The target was a Sel1 repeat family protein from Burkholderiaceae.

Target sequence: MNRTETRVLVKRVAQCRDPQAALSLYEHSIAAGHKRIALLRYMDARDLSVPMTQRHHAYACAVANALSDREMEAVARQALKRSRDRQAPPGNANGP

Starting minibinder sequence: MEEIEEKAIRALMKALKKYKGKDGLSKEEIKEFFKELLKELGIDSDSVDEFFDEFLSFTKDFPKNNKRFTILRLAGEAFEAFLEEEKAKKQ

Here is the predicted structure of the unmutated complex.
């Protein structure tokens, strides 16, 4: 998967909440051996009710076991920010 | 909003320390942590029973022997519940 394809899928998840795009991104992260972004993509896919296999769960668990507490905090902060951005339209409480 | 996010993160970090060295979380530990998390977010913990069966169903799909992932997901679920309630109040 090239950079352009990745950008398209990221936009589809953010704008259209596309479950297939979310799954494709997570699968890419597994293949690439990603760590923190893989956890975020796993959670995105779970939030969109993507059916998960045992392989999907095992990879996410392996990453969670490998990250330090500081890295886990960083993942959590980014996950909550993504949740807030999904719930708030532009110009909400944090608008310019 | 940033204050609420910081409360959720603080609860997450306390749980990572509290359950350090454990292989997984019991049903009682999951329930206790979830109630503490909702309390930190200002959600009435007495009304959590409506979500608890769904919450337990959610955790059945996770490997319970992975406490760190369970803690991360519980923090995320509590934050999403807060956002859903705030959204409903604006109608």
């Amino acid at each position: 998967m090239n950079r352009t394809e990745t950008r398209v899928l990221v936009k589809r998840v953010a704008q259209c909440r596309d479950p297939q795009a979310a799954l494709s991104l997570y699968e890419h992260s597994i293949a690439a051996g990603h760590k923190r972004i893989a956890l975020l993509r796993y959670m995105d896919a779970r939030d969109l009710s993507v059916p998960m296999t045992q392989r999907h769960h095992a990879y996410a668990c392996a990453v969670a076991n490998a990250l330090s507490d500081r890295e886990m905090e960083a993942v959590a902060r980014q996950a909550l920010k993504r949740s807030r951005d999904r719930q708030a339209p532009p110009g909400n409480a944090n608008g310019p | 909003m940033e204050e609420i996010e910081e409360k959720a993160i603080r609860a997450l970090m306390k749980a990572l320390k509290k359950y350090k060295g454990k292989d997984g979380l019991s049903k009682e530990e999951i329930k206790e942590f979830f109630k503490e998390l909702l309390k930190e977010l200002g959600i009435d913990s007495d009304s959590v029973d409506e979500f608890f069966d769904e919450f337990l169903s959610f955790t059945k799909d996770f490997p319970k022997n992975n406490k760190r992932f369970t803690i991360l997901r519980l923090a995320g679920e509590a934050f999403e519940a807060f956002l859903e309630e705030e959204k409903a109040k604006k109608q």

Every structure and binding outcome here came from computation, and nothing was measured.

The first design made the mutation E5F in the binder's first helix, where glutamate lay against the target's L80 and formed a salt bridge with its R84. The result was a large predicted loss. No reliable complex emerged, perhaps because phenylalanine could not replace the charge pairing, and the starting binder remained the incumbent.

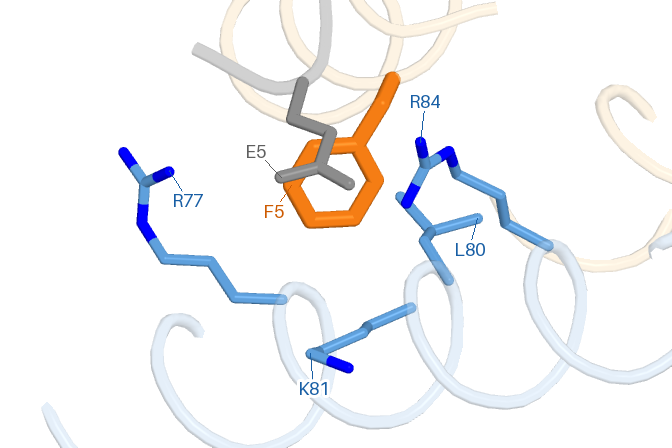
E5F beside target R77, L80, K81 and R84, with the old side chain gray, the new one orange and target residues blue. In every panel, a dashed line is a polar contact in that particular model; a bond that most other predictions lack is treated as absent in the text.

Next came N65D, at a loop position with no consistent target contact, and G76V, where a glycine in the fourth helix grazed target L80. This design scored above the incumbent and replaced it. The aspartate stayed free, while valine brushed target A79, L80 and S83. Valine may have filled a gap or steadied the helix, though neither mutation was tested alone.

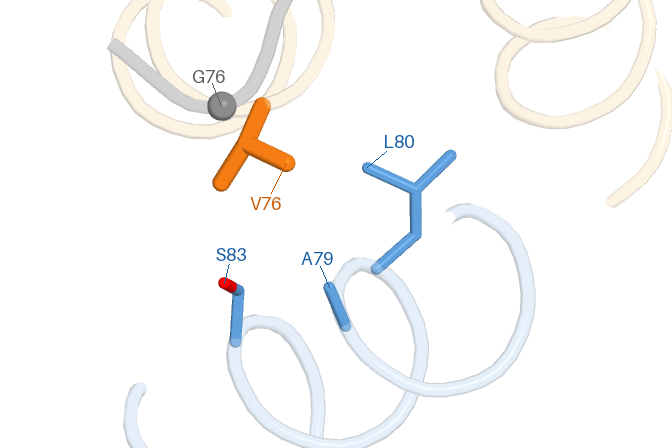
G76V beside target A79, L80 and S83.

I9K and M13R changed an isoleucine resting on target E73, A76, R77 and L80, and a methionine lying across target D69 and E73. Together they were predicted to be very harmful, leaving the binding mode uncertain. Despite the acids nearby, positive charges apparently made poor substitutes for nonpolar packing.

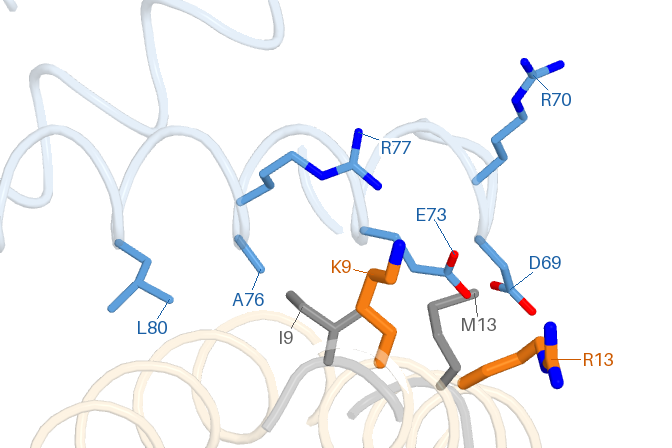
I9K and M13R among target D69, R70, E73, A76, R77 and L80.

I9Y replaced the same isoleucine, alongside N66M, at a loop asparagine that touched target C61 and hydrogen-bonded to its backbone. The design scored far below the incumbent and could not be placed with confidence. The ring may have been too bulky, or the asparagine's polar group may have been missed.

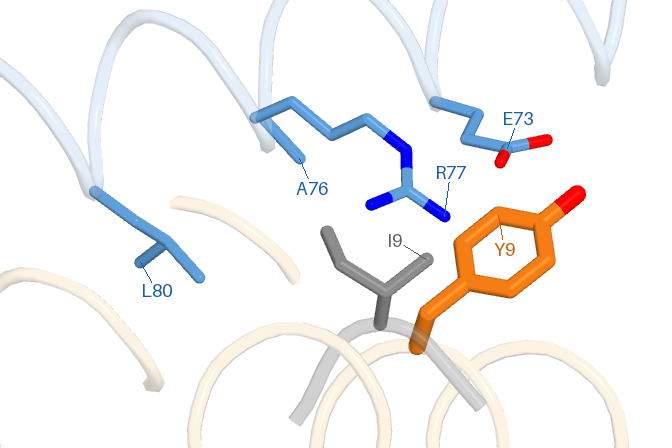
I9Y, overlaid on the earlier design's pose, with target E73, A76, R77 and L80.

M13R returned, at the methionine over target D69 and E73, now with A75K, where alanine just reached target L80. A large predicted loss followed, with no dependable bound arrangement. Both designs containing M13R had fared badly, which cast suspicion on it, but each also put a lysine near the target's nonpolar L80.

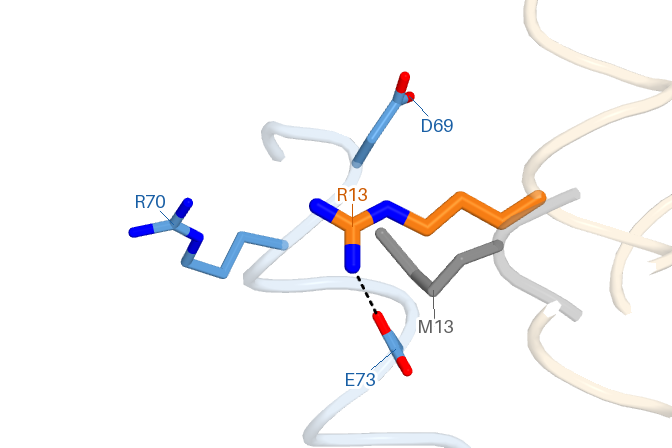
M13R beside target D69, R70 and E73.

Another design combined F69Y and E80F. The original phenylalanine sat against target L39, Y42 and M43. The glutamate, though near the like charge of target D47, hydrogen-bonded to target S83 and paired with R86. These mutations were predicted to be strongly harmful. Tyrosine traded target M43 for C61, and the new phenylalanine merely leaned on target S83. Burying a hydroxyl or surrendering the polar bonds could have been responsible.

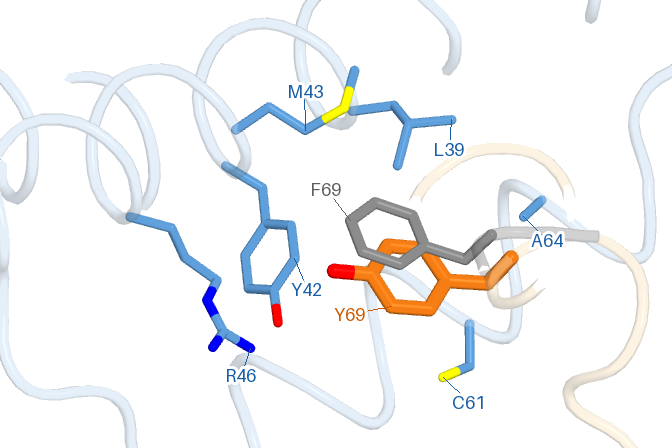
F69Y among target L39, Y42, M43, R46, C61 and A64.

N66L removed the asparagine bonded to target C61, while V76M lengthened the valine near target A79, L80 and S83. This pair scored far below the incumbent, and no trustworthy complex was found. Leucine's side chain could not hydrogen-bond, and methionine may have crowded the facing helix.

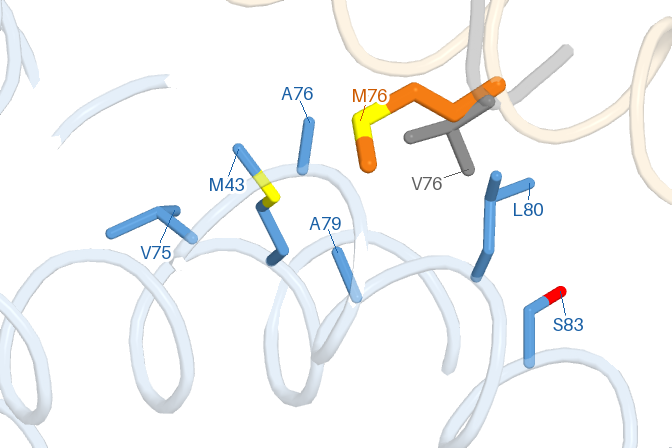
V76M among target M43, V75, A76, A79, L80 and S83.

A75T and F79Y altered the alanine grazing target L80 and a phenylalanine resting on target L80 and S83. They brought a predicted gain, and both were carried forward. The new residues kept the same partners, so the local contacts offered little explanation. Elsewhere, binder L16, D61 and F62 picked up target M72, Q54 and H57, respectively, suggesting a small shift in seating.

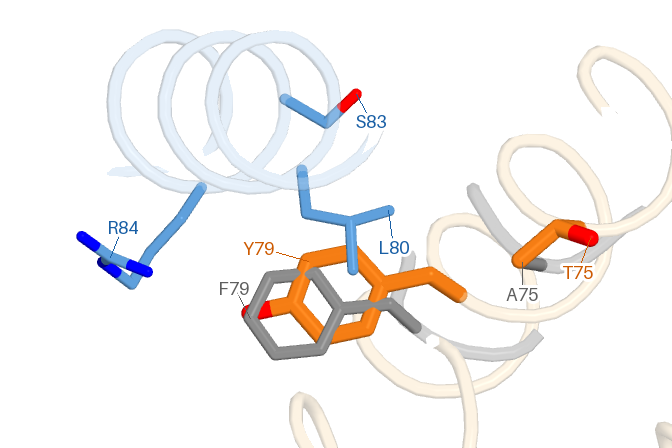
F79Y and A75T beside target L80, S83 and R84.

F58A, in the third helix, removed a ring that lay against target R46 and H57. It was predicted to be harmless, but was not adopted. Alanine only skimmed target R46, implying that the ring added little.

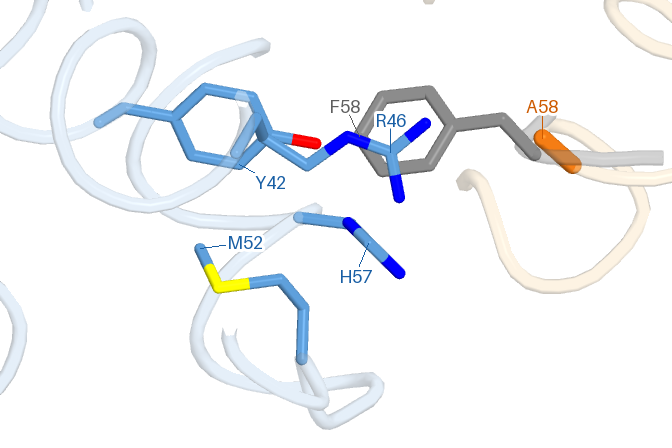
F58A with target Y42, R46, M52 and H57.

I9V shortened the isoleucine on target E73, A76, R77 and L80, and F69L replaced the ring among target L39, Y42, A60, C61 and A64. The design scored about level with the incumbent, which stayed. Valine retained target E73 and R77, and leucine kept all but target L39. Somewhat smaller nonpolar side chains seemed to preserve enough of the fit.

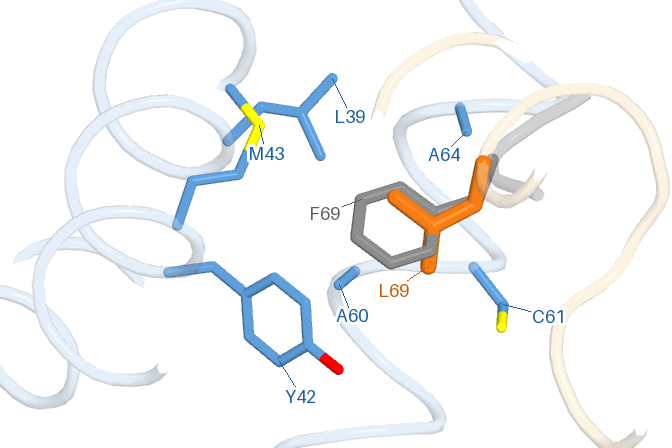
F69L among target L39, Y42, M43, A60, C61 and A64.

L12F and K87R changed a leucine lightly touching target M72, E73 and A76, and a lysine just reaching target Q87. There was no clear predicted gain or loss, and neither was kept. Phenylalanine settled onto target M72 and A76, while arginine still only brushed Q87. Binder L16 lost target M72, so one contact may simply have displaced another.

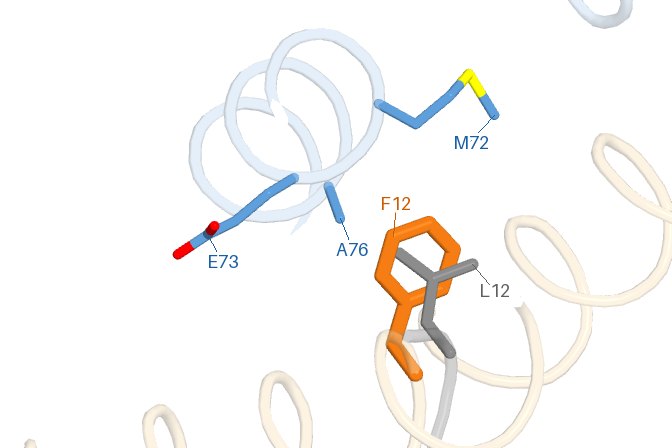
L12F beside target M72, E73 and A76.

M1N changed the binder's first residue, by then without a regular partner, and R73V removed an arginine close to the target's equally positive R46. The pair was predicted to be helpful and became the incumbent. Asparagine made no lasting contact, whereas valine nestled against target M43 and R46. Exchanging repulsion for packing was the likeliest reason, although R73V was never isolated.

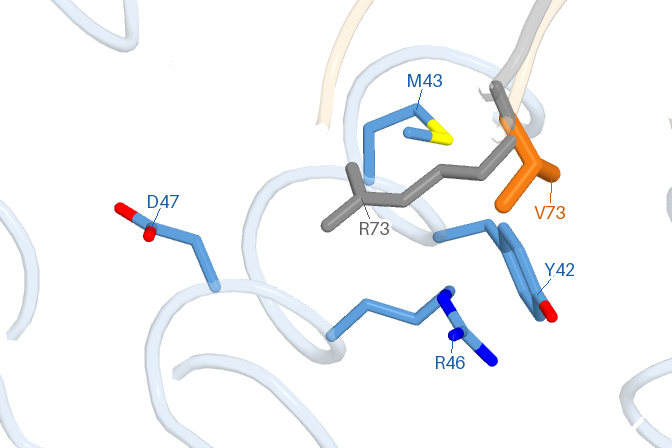
R73V among target Y42, M43, R46 and D47.

K87E reversed the charge of the lysine beside target Q87. The mutation was predicted to be harmless, and the incumbent stood. The glutamate found no steady partner, and binder E84 lost its hydrogen bond to target Q87, suggesting that this edge mattered little.

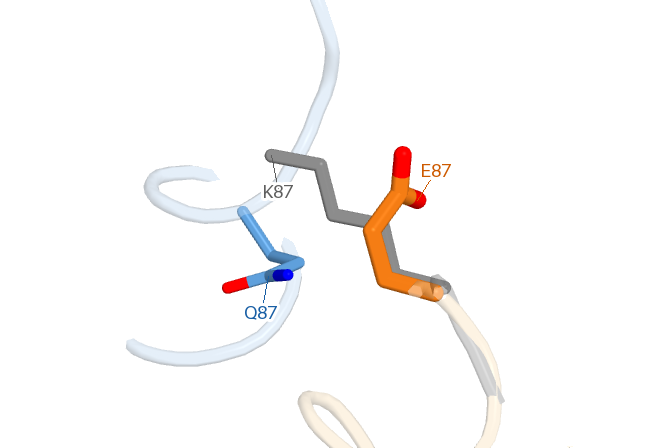
K87E beside target Q87.

I9F and F69W enlarged the isoleucine on target E73, A76, R77 and L80, and the phenylalanine among target Y42, H57, A60, C61 and A64. The predicted loss was large. Binder F9 reached only target E73 and R77, and tryptophan gave up target H57 and A64 despite a new hydrogen bond to Y42. One or both rings probably fitted poorly.

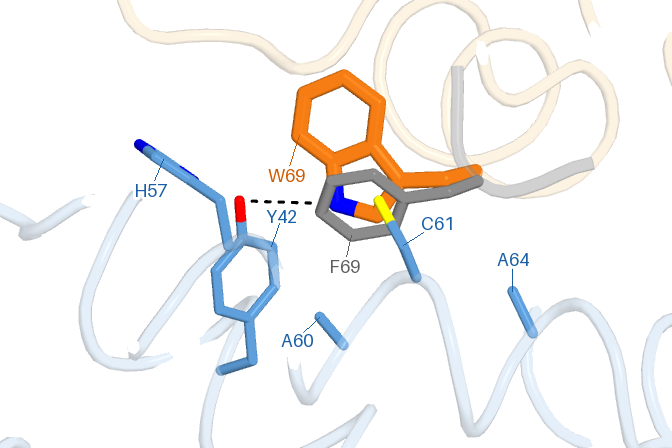
F69W among target Y42, H57, A60, C61 and A64.

E6Q neutralized a glutamate paired with target R77, while M13L replaced the methionine over target D69 and E73. Scoring about the same as the incumbent, this design was set aside. Glutamine hydrogen-bonded to target R77 and leucine still met E73, so each apparently did enough of the old job.

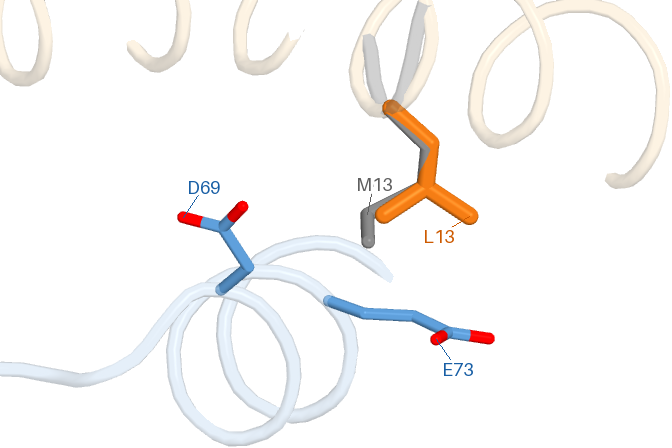
M13L beside target D69 and E73.

Y79M exchanged the tyrosine on target L80 and S83 for a flexible chain. This single mutation gave a predicted gain and was carried forward. Methionine rested on target L80 alone, while binder L16 regained target M72, and target R46 acquired a salt bridge to binder D61 and a hydrogen bond to the backbone of binder F58. Removing the ring may have let the whole binder settle more favorably.

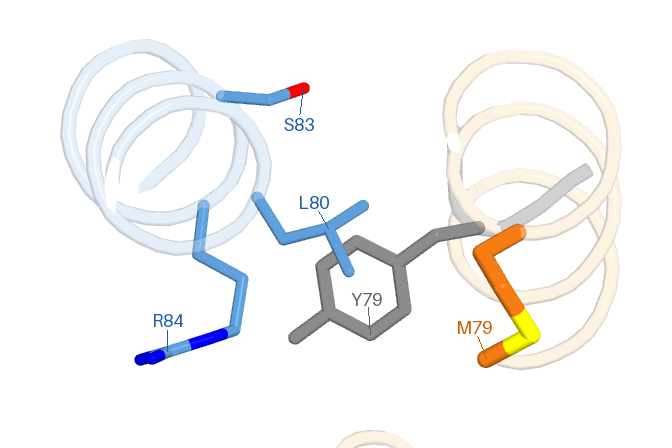
Y79M beside target L80, S83 and R84.

L12F was then tried alone, at the leucine still skimming target M72, E73 and A76. It scored below the incumbent. The ring again met target M72 and A76 as binder L16 lost M72, but now binder V76 and E77 also lost their packing against target A76 and R46. The ring, tolerated earlier alongside K87R, perhaps suited the newer seating less well.

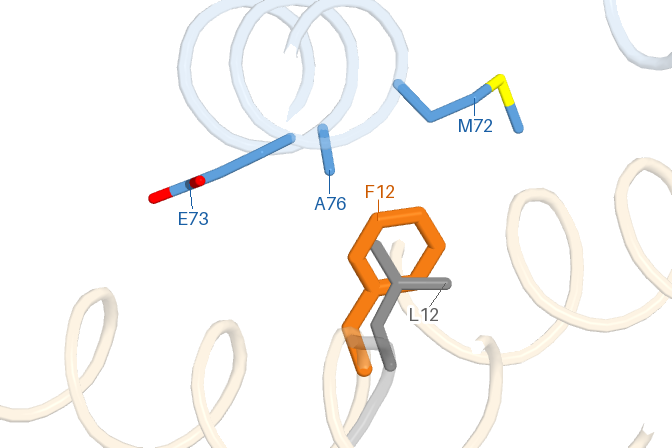
L12F with target M72, E73 and A76.

E2F replaced a glutamate at the start of the first helix that grazed target R84. It was predicted to be harmful. Phenylalanine found no stable contact, so the mutation probably exposed a greasy ring while sacrificing a weak charge attraction.

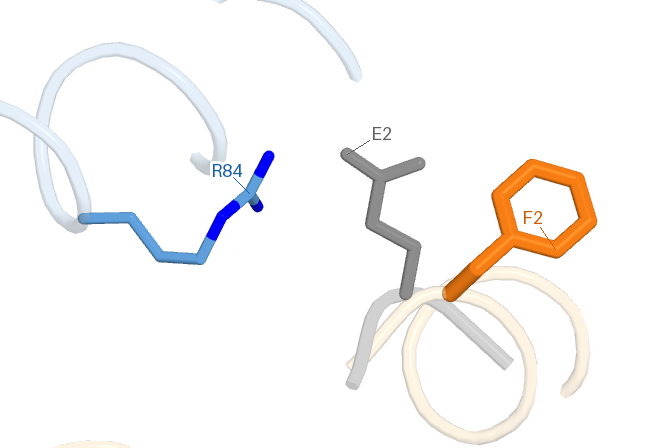
E2F beside target R84.

The best design overall was therefore the one that introduced Y79M. Relative to the start, it carried M1N, N65D, R73V, A75T, G76V and F79M, which together amounted to a large predicted gain, with a confidently modelled interface.

Final sequence: NEEIEEKAIRALMKALKKYKGKDGLSKEEIKEFFKELLKELGIDSDSVDEFFDEFLSFTKDFPKDNKRFTILVLTVEAMEAFLEEEKAKKQ

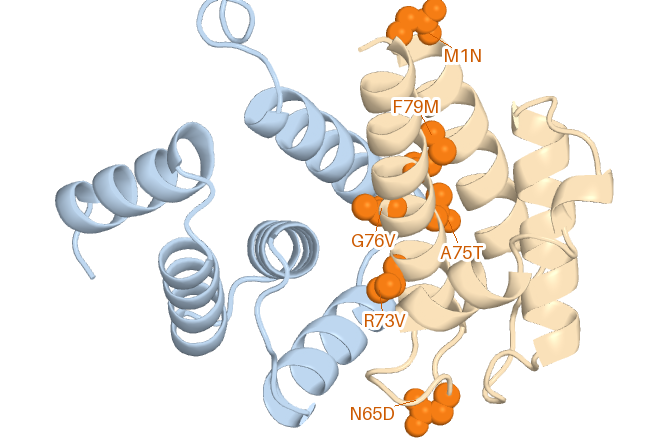
The final complex, with the target pale blue, the binder pale orange and side chains that differ from the start as orange spheres.

The predictions favored a binder whose first and fourth helices presented nonpolar side chains of moderate size. Binder I9, M13 and L16 covered the target from D69 to R77, and binder F69 sat among target Y42, A60, C61 and A64. Binder L72, V73 and V76 gathered around target M43, and at binder position 79, facing target L80, methionine did better than tyrosine. Valine at binder position 9 and leucine at 13 and 69 were tolerated.

Around that core, the favored design matched the target's charges. Binder E5 paired with target R84, binder E6 with target R77, binder R68 with target D69, and binder D61 and E77 with target R46. Glutamine sufficed at binder position 6, while the side chains at 58 and 87 appeared to matter little.

The predictions argued against phenylalanine at binder positions 2 and 5, and at 12 in the best design. Less certainly, because those mutations came in pairs, they discouraged positive charge at binder positions 9, 13, 73 and 75, aromatic rings at 9 and 80, anything larger than phenylalanine at 69, methionine at 76, and nonpolar replacements for N66. Overall, predicted binding favored a snug fit and compatible charges over added bulk.